Minibinder variants against a metal-binding protein from Pseudomonadota

Target sequence, which may be one domain of the protein: MHRRTLIAAALAVPFAGLARAQGADAPAITVFKDPNCGCCSGWVAHMRDAGFDVEARDVAPDALQAVKVEAGVAPDMASCHTALVGDYVVEGHVPAEDVRRLLDERPEALGLAVPGMPVGSPGMEMGGRVDPYEVKLLTASGAETFARHG

Starting minibinder, 69 residues: GRMMELKRRLRELIPIMKAKEEKMKKEDEEIAKEYKKGINLANDMLRMPDSIEQLENFIEFVEDFIANH

Co-folded model of the target and the binder:
Amino acid sequence: MHRRTLIAAALAVPFAGLARAQGADAPAITVFKDPNCGCCSGWVAHMRDAGFDVEARDVAPDALQAVKVEAGVAPDMASCHTALVGDYVVEGHVPAEDVRRLLDERPEALGLAVPGMPVGSPGMEMGGRVDPYEVKLLTASGAETFARHG
Amino acid sequence: GRMMELKRRLRELIPIMKAKEEKMKKEDEEIAKEYKKGINLANDMLRMPDSIEQLENFIEFVEDFIANH
């Protein structure tokens, strides 16, 4: 009785408008990672804080390798996690600002990569130090610099 | 070789960071949180393929952080 009145009032306006719009408008990311990878979880949190709708999928190491192969990530571009963002691959600890720029510019490319785990990249933070690293744009002709950090 | 030596050194730093984390929980909670991050990152790097350079840089940073905190 009173539950029916509450449900109708609560669902008619604020729930449907706010929750659905934020979830529906936020850029979606699917992240494949080892369940025990702390820096991967740190990158997931970084992307969520930046406004992305992130689904993390824990996979075994051999399944993660299969994801990288299927996505087209070369061994020298590989990192600890692999993400899918729209039609793009985002490999490793790529800053949210560079993912956003990727989606704004929509270049003809496979996606972005930060090879390995550079100190201070998103998810690799400790004590404020940021080592120099590059975000690579992965194109049909090879990798080229998309952004520099550190 | 060099990778094995670096990973051995990183394994040696983990218990040192754990002792520092426990001490800092009562003295400076923010520094304790940084040690917890360092422990987690060290464990990740021990499990994952990475470059010799990145591993050297991380070890250098951790050793410096321990010396100053």

The site consists mostly of target loops: Asp34 to Cys39, which runs into a helix, Ala78 to Cys80, and a methionine-rich stretch from Pro115 to Asp131. The binder faces it with helix 2, helix 3 and the loop between them. All structures and outcomes here come from computational prediction, and none is measured.

The first design, D44Y in helix 2, gives a large predicted loss. Binder Asp44 sits against target Cys37, Gly38 and Cys39 and hydrogen-bonds to the backbone of Gly38 and Cys39. With tyrosine, the complex cannot be modelled reliably. A small carboxylate suits backbone amides at the start of a helix, and a bulky ring probably cannot take its place.

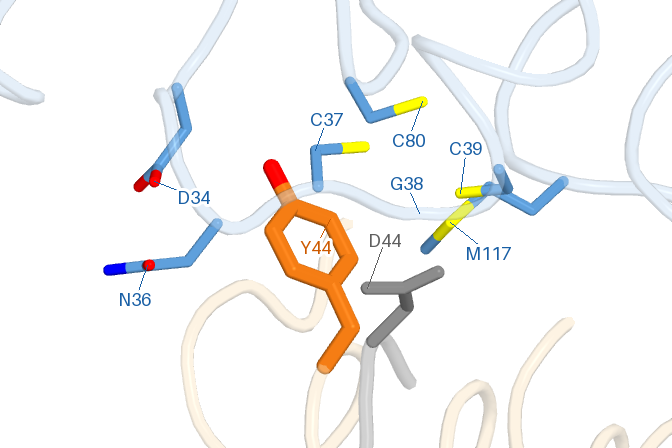
D44Y near target Cys37, Gly38 and Cys39, with the old side chain gray, the new one orange and target residues blue. Each close-up shows one of several predicted models, with close polar atoms joined by dashes; some don't hold up in repeat predictions, and the text doesn't count them.

With F61L in helix 3, predicted affinity increases sharply, and this becomes the best design so far. Binder Phe61 lies against target Met126 and Arg129; leucine keeps both and reaches Val119. Binder Asn57 also gains a hydrogen bond to target Asp131, and binder Phe65 meets target Gly127. Removing the rigid ring may let the helix settle closer. The following designs carry Leu61.

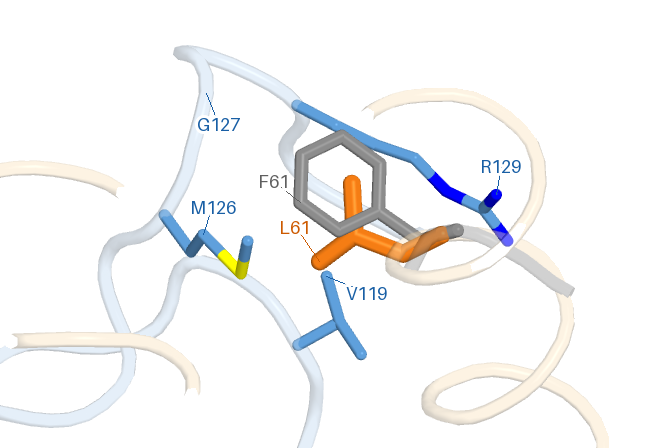
F61L beside target Val119, Met126 and Arg129.

N57E/F58Y/V62I sends computed binding far down. Binder Glu57 replaces the hydrogen bond to target Asp131 with a close approach of negative charges. Binder Tyr58 keeps the phenylalanine's contact with target Val119, adds Met124, and hydrogen-bonds to the backbone from Met117 to Val119. Binder position 62 only grazes target Met126 either way, and binder Asp44 loses target Cys37. Repulsion is a plausible cause, but the mutations are not tested separately.

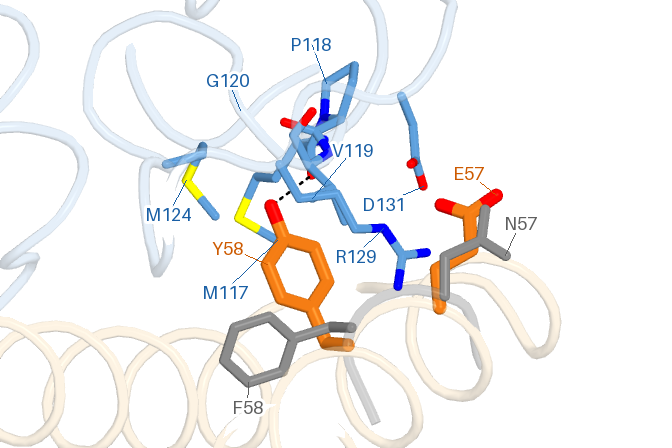
F58Y and N57E with target Met117, Val119, Met124 and Asp131.

F65M, near the end of helix 3, brings a predicted loss. Binder Phe65 covers target Met126 and Gly127, whereas methionine reaches only Met126, and binder Leu61 slips off target Val119. New contacts elsewhere, including a salt bridge from binder Lys37 to target Glu125, do not compensate. A flat ring may cover this loop better than a flexible chain.

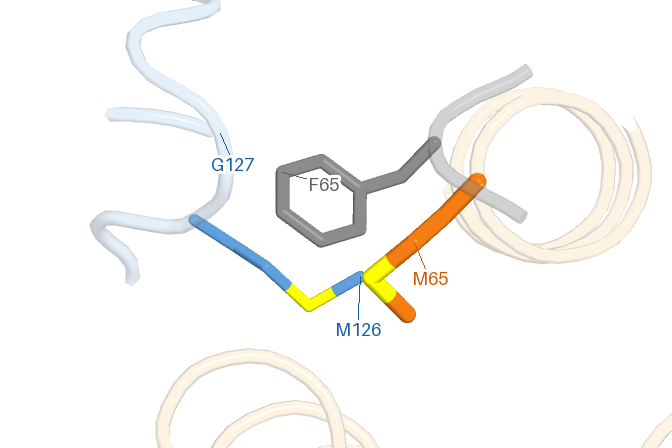
F65M next to target Met126 and Gly127.

For L41V in helix 2, predicted affinity decreases. Binder Leu41 spans target Cys39 and Met124, linking separate stretches of the site, and valine retains only Met124. Binder Phe58 gains target Met126 while binder Leu61 loses target Val119. Valine seems too short for the span, and its branching near the backbone is less suited to a helix.

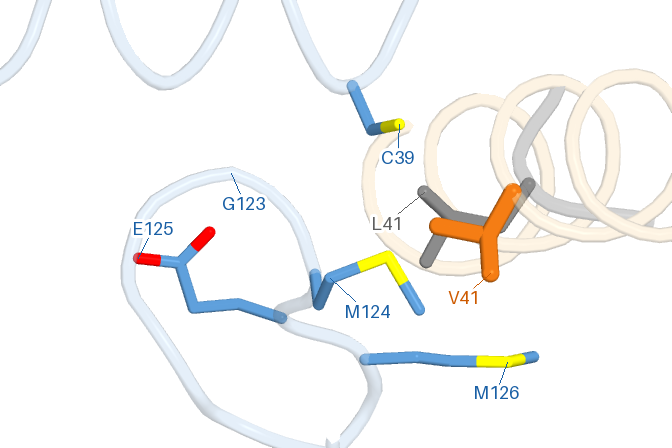
L41V with target Cys39, Met124 and Met126.

G38F in binder helix 2 produces a large predicted loss. The binder's glycine only brushes target Met126, and the new ring rests against it. However, binder Glu34 loses its hydrogen bond to the target Gly127 backbone, binder Phe65 loses Met126, and binder Leu41 shifts from target Met124 to Met126. The added bulk appears to displace the target loop.

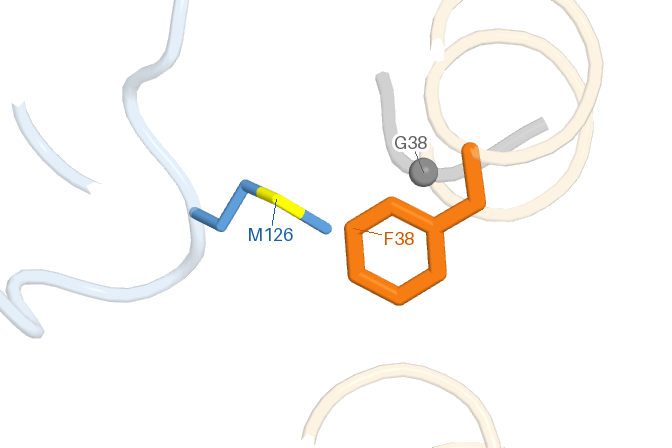
G38F facing target Met126.

With L41P, computed binding goes down steeply. Where binder Leu41 bridged target Cys39 and Met124, the proline variant has no dependable modelled placement. Proline lacks the backbone amide hydrogen that a helix relies on, so it likely distorts helix 2 as well as removing the bridge.

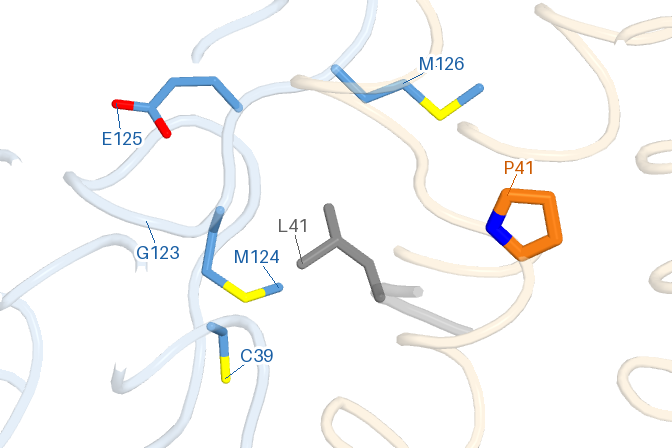
L41P laid onto the earlier design's pose, near target Cys39 and Met124.

D44E results in a predicted loss. Binder Glu44 still touches target Cys37 and Cys39 and adds Met117, but the hydrogen bonds to the target backbone at Gly38 and Cys39 disappear. The charge is unchanged, which suggests that reach matters: an extra methylene carries the carboxylate out of position.

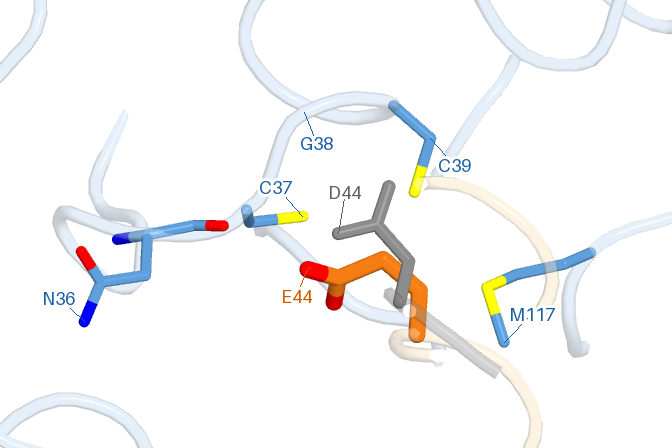
D44E beside target Cys37, Gly38, Cys39 and Met117.

G38L decreases predicted affinity greatly. Binder Leu38 presses on target Met126, which glycine hardly reaches. As with phenylalanine here, binder Glu34 loses its bond to target Gly127 and binder Phe65 loses Met126; binder Leu61 also leaves target Val119. Aromatic and aliphatic side chains fare alike, so the loop probably needs the space that glycine leaves.

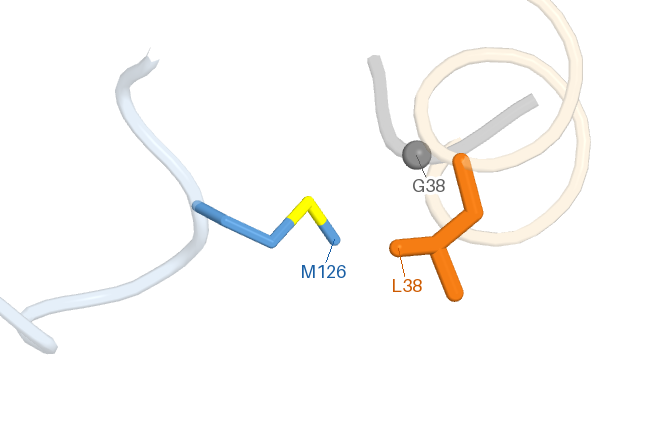
G38L facing target Met126.

L61A leaves computed binding about level, and Leu61 stays. Alanine keeps target Arg129 but gives up Val119 and Met126, while binder Phe58 picks up Met126. The earlier predicted gain at position 61 therefore seems to owe more to removing phenylalanine than to leucine's own contacts.

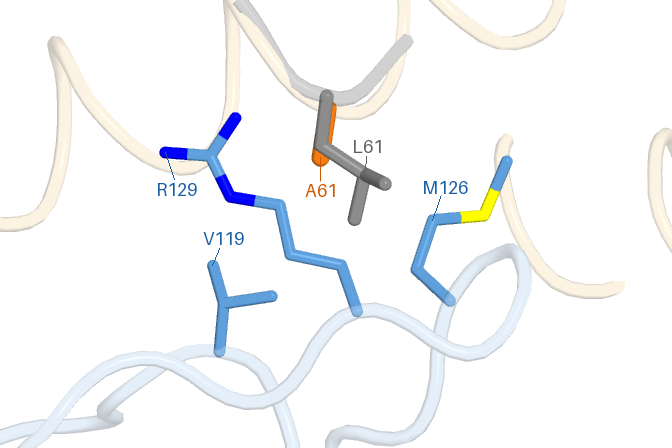
L61A with target Val119, Met126 and Arg129.

E34K/L41E/L61V gives a large predicted loss. Binder Lys34 lacks the glutamate's hydrogen bond to target Gly127. Binder Glu41 keeps target Met124 and bonds to the backbone of Glu125 and Met126, but loses Cys39 and brings its charge close to that of Glu125. Binder Val61 has the same partners as leucine. Since position 61 tolerates alanine, the helix 2 mutations are the likelier causes, though their shares are unknown.

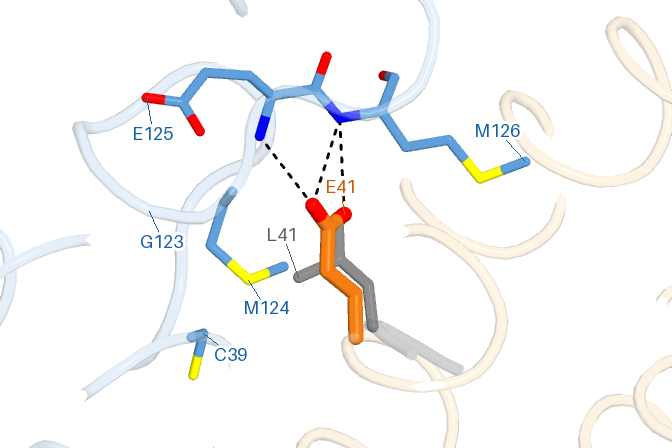
L41E near target Cys39, Met124, Glu125 and Met126.

With M48Y in the binder loop, computed binding goes up, making this the best design so far. Binder Met48 touches target Cys80 and Met117. Tyrosine keeps those, extends to target Cys37 and Asp34, and hydrogen-bonds to Asp34. Binder Pro49 now meets target Ala78 and Ser79, although binder Phe65 loses target Gly127. A ring with a polar tip plausibly suits this sulfur-rich patch with its acidic edge. Tyr48 is carried forward alongside Leu61.

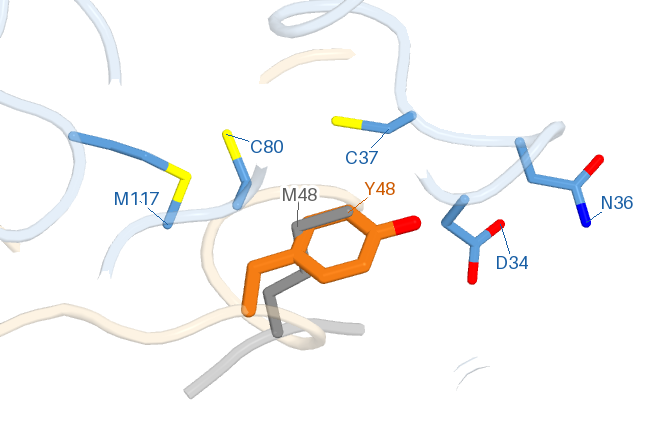
M48Y among target Asp34, Cys37, Cys80 and Met117.

E34Q/Q54L/E60M makes little difference to predicted affinity and is not kept. Binder Gln34 preserves the hydrogen bond to target Gly127. Binder Leu54 stays against target Gly116 and Pro118 but lacks glutamine's bonds to the Pro115 and Met117 backbone, and binder Met60 gives up a salt bridge to target Arg129. Meanwhile binder Lys37 pairs with target Glu125, and binder Asn57 trades target Asp131 for Arg129. The lost interactions may be minor, or the changes may cancel.

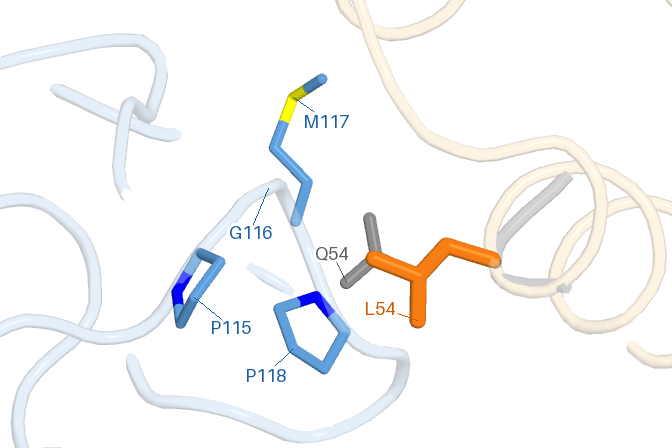
Q54L beside target Pro115, Gly116, Met117 and Pro118.

After D64K in helix 3, computed binding is essentially unchanged, so Asp64 remains. The aspartate scarcely reaches target Arg129, and lysine puts a like charge near it. Flexible side chains at the rim of an interface can probably turn toward water at little cost.

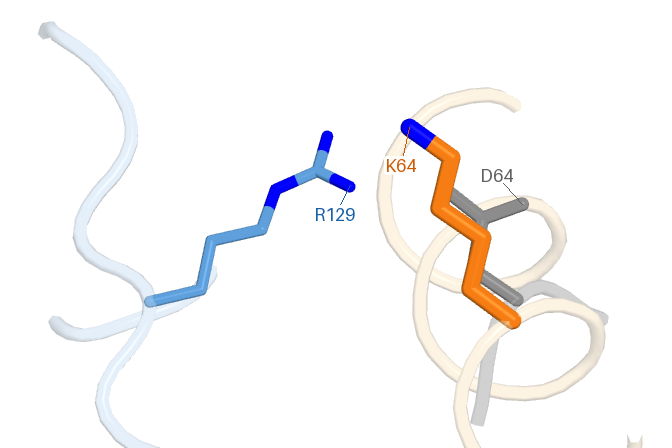
D64K near target Arg129.

N40M/Y48A/D50Y yields a predicted gain and becomes the best design so far. Binder Met40 reaches target Gly38, where asparagine had no lasting contact. Binder Ala48 gives up the tyrosine's interactions and only skims target Met117. Binder position 50, which touched just Met117 as aspartate, now also lies against target Ala78, Ser79, Cys80 and Gly116 and hydrogen-bonds to the backbone of Ser79 and Cys80. Binder Pro49 leaves that patch. Shrinking residue 48 may make room for Tyr50, but the gain belongs to the combination.

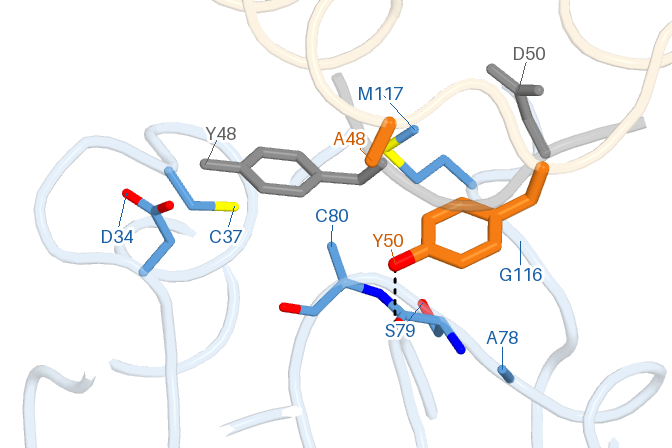
D50Y and Y48A with target Ala78, Ser79, Cys80, Gly116 and Met117.

M40L, made on that design, holds predicted affinity about steady, and Met40 is retained. Leucine loses the methionine's contact with target Gly38 and finds no stable replacement. That contact appears dispensable, which points toward the loop mutations as the source of the preceding gain.

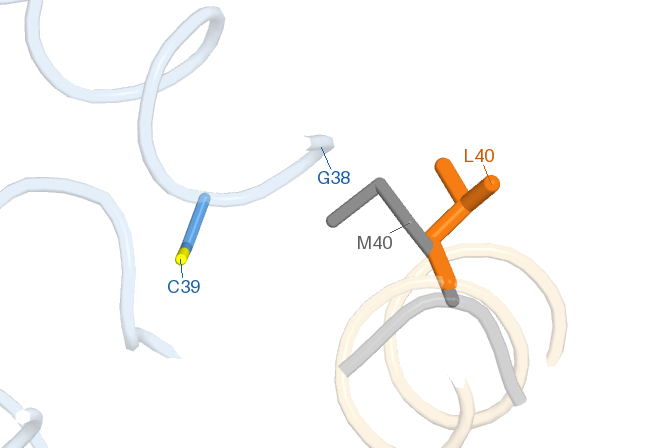
M40L near target Gly38 and Cys39.

The best design overall carries N40M/M48A/D50Y/F61L, with a large predicted gain over the start and a confidently modelled interface. Its sequence is: GRMMELKRRLRELIPIMKAKEEKMKKEDEEIAKEYKKGIMLANDMLRAPYSIEQLENFIELVEDFIANH

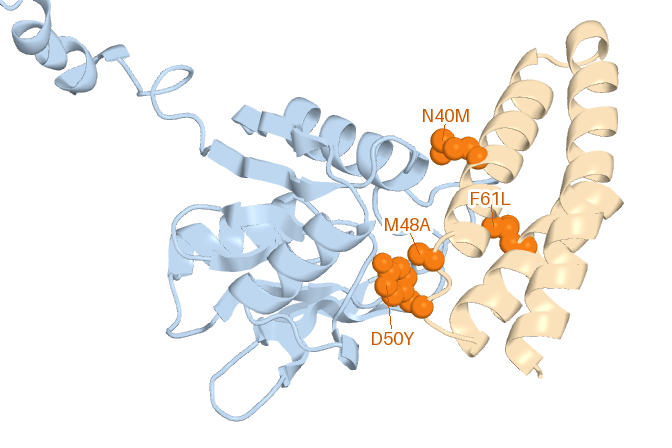
The whole final complex, with the target pale blue, the binder pale orange and side chains that differ from the start as orange spheres.

On binder helix 2, the predictions favor a close fit: a short carboxylate at Asp44 for the target backbone at Gly38 and Cys39, a leucine at 41 spanning target Cys39 and Met124, and glycine at binder position 38 to leave room for target Met126. Glutamate or glutamine at binder position 34 maintains the hydrogen bond to target Gly127. In the binder loop they favor a tyrosine against target Cys80 and Met117, best placed at 50 with alanine at 48. On helix 3 they favor leucine or alanine at 61 and phenylalanine at 65, with Gln54 and Phe58 retained along the target's Pro115 to Val119 stretch.

The predictions disfavor bulk at binder position 38, valine or proline at 41, longer side chains at 44, phenylalanine at 61 and methionine at 65. Acidic residues beside target Glu125 or Asp131 also look worth avoiding, though that evidence comes only from combined mutations.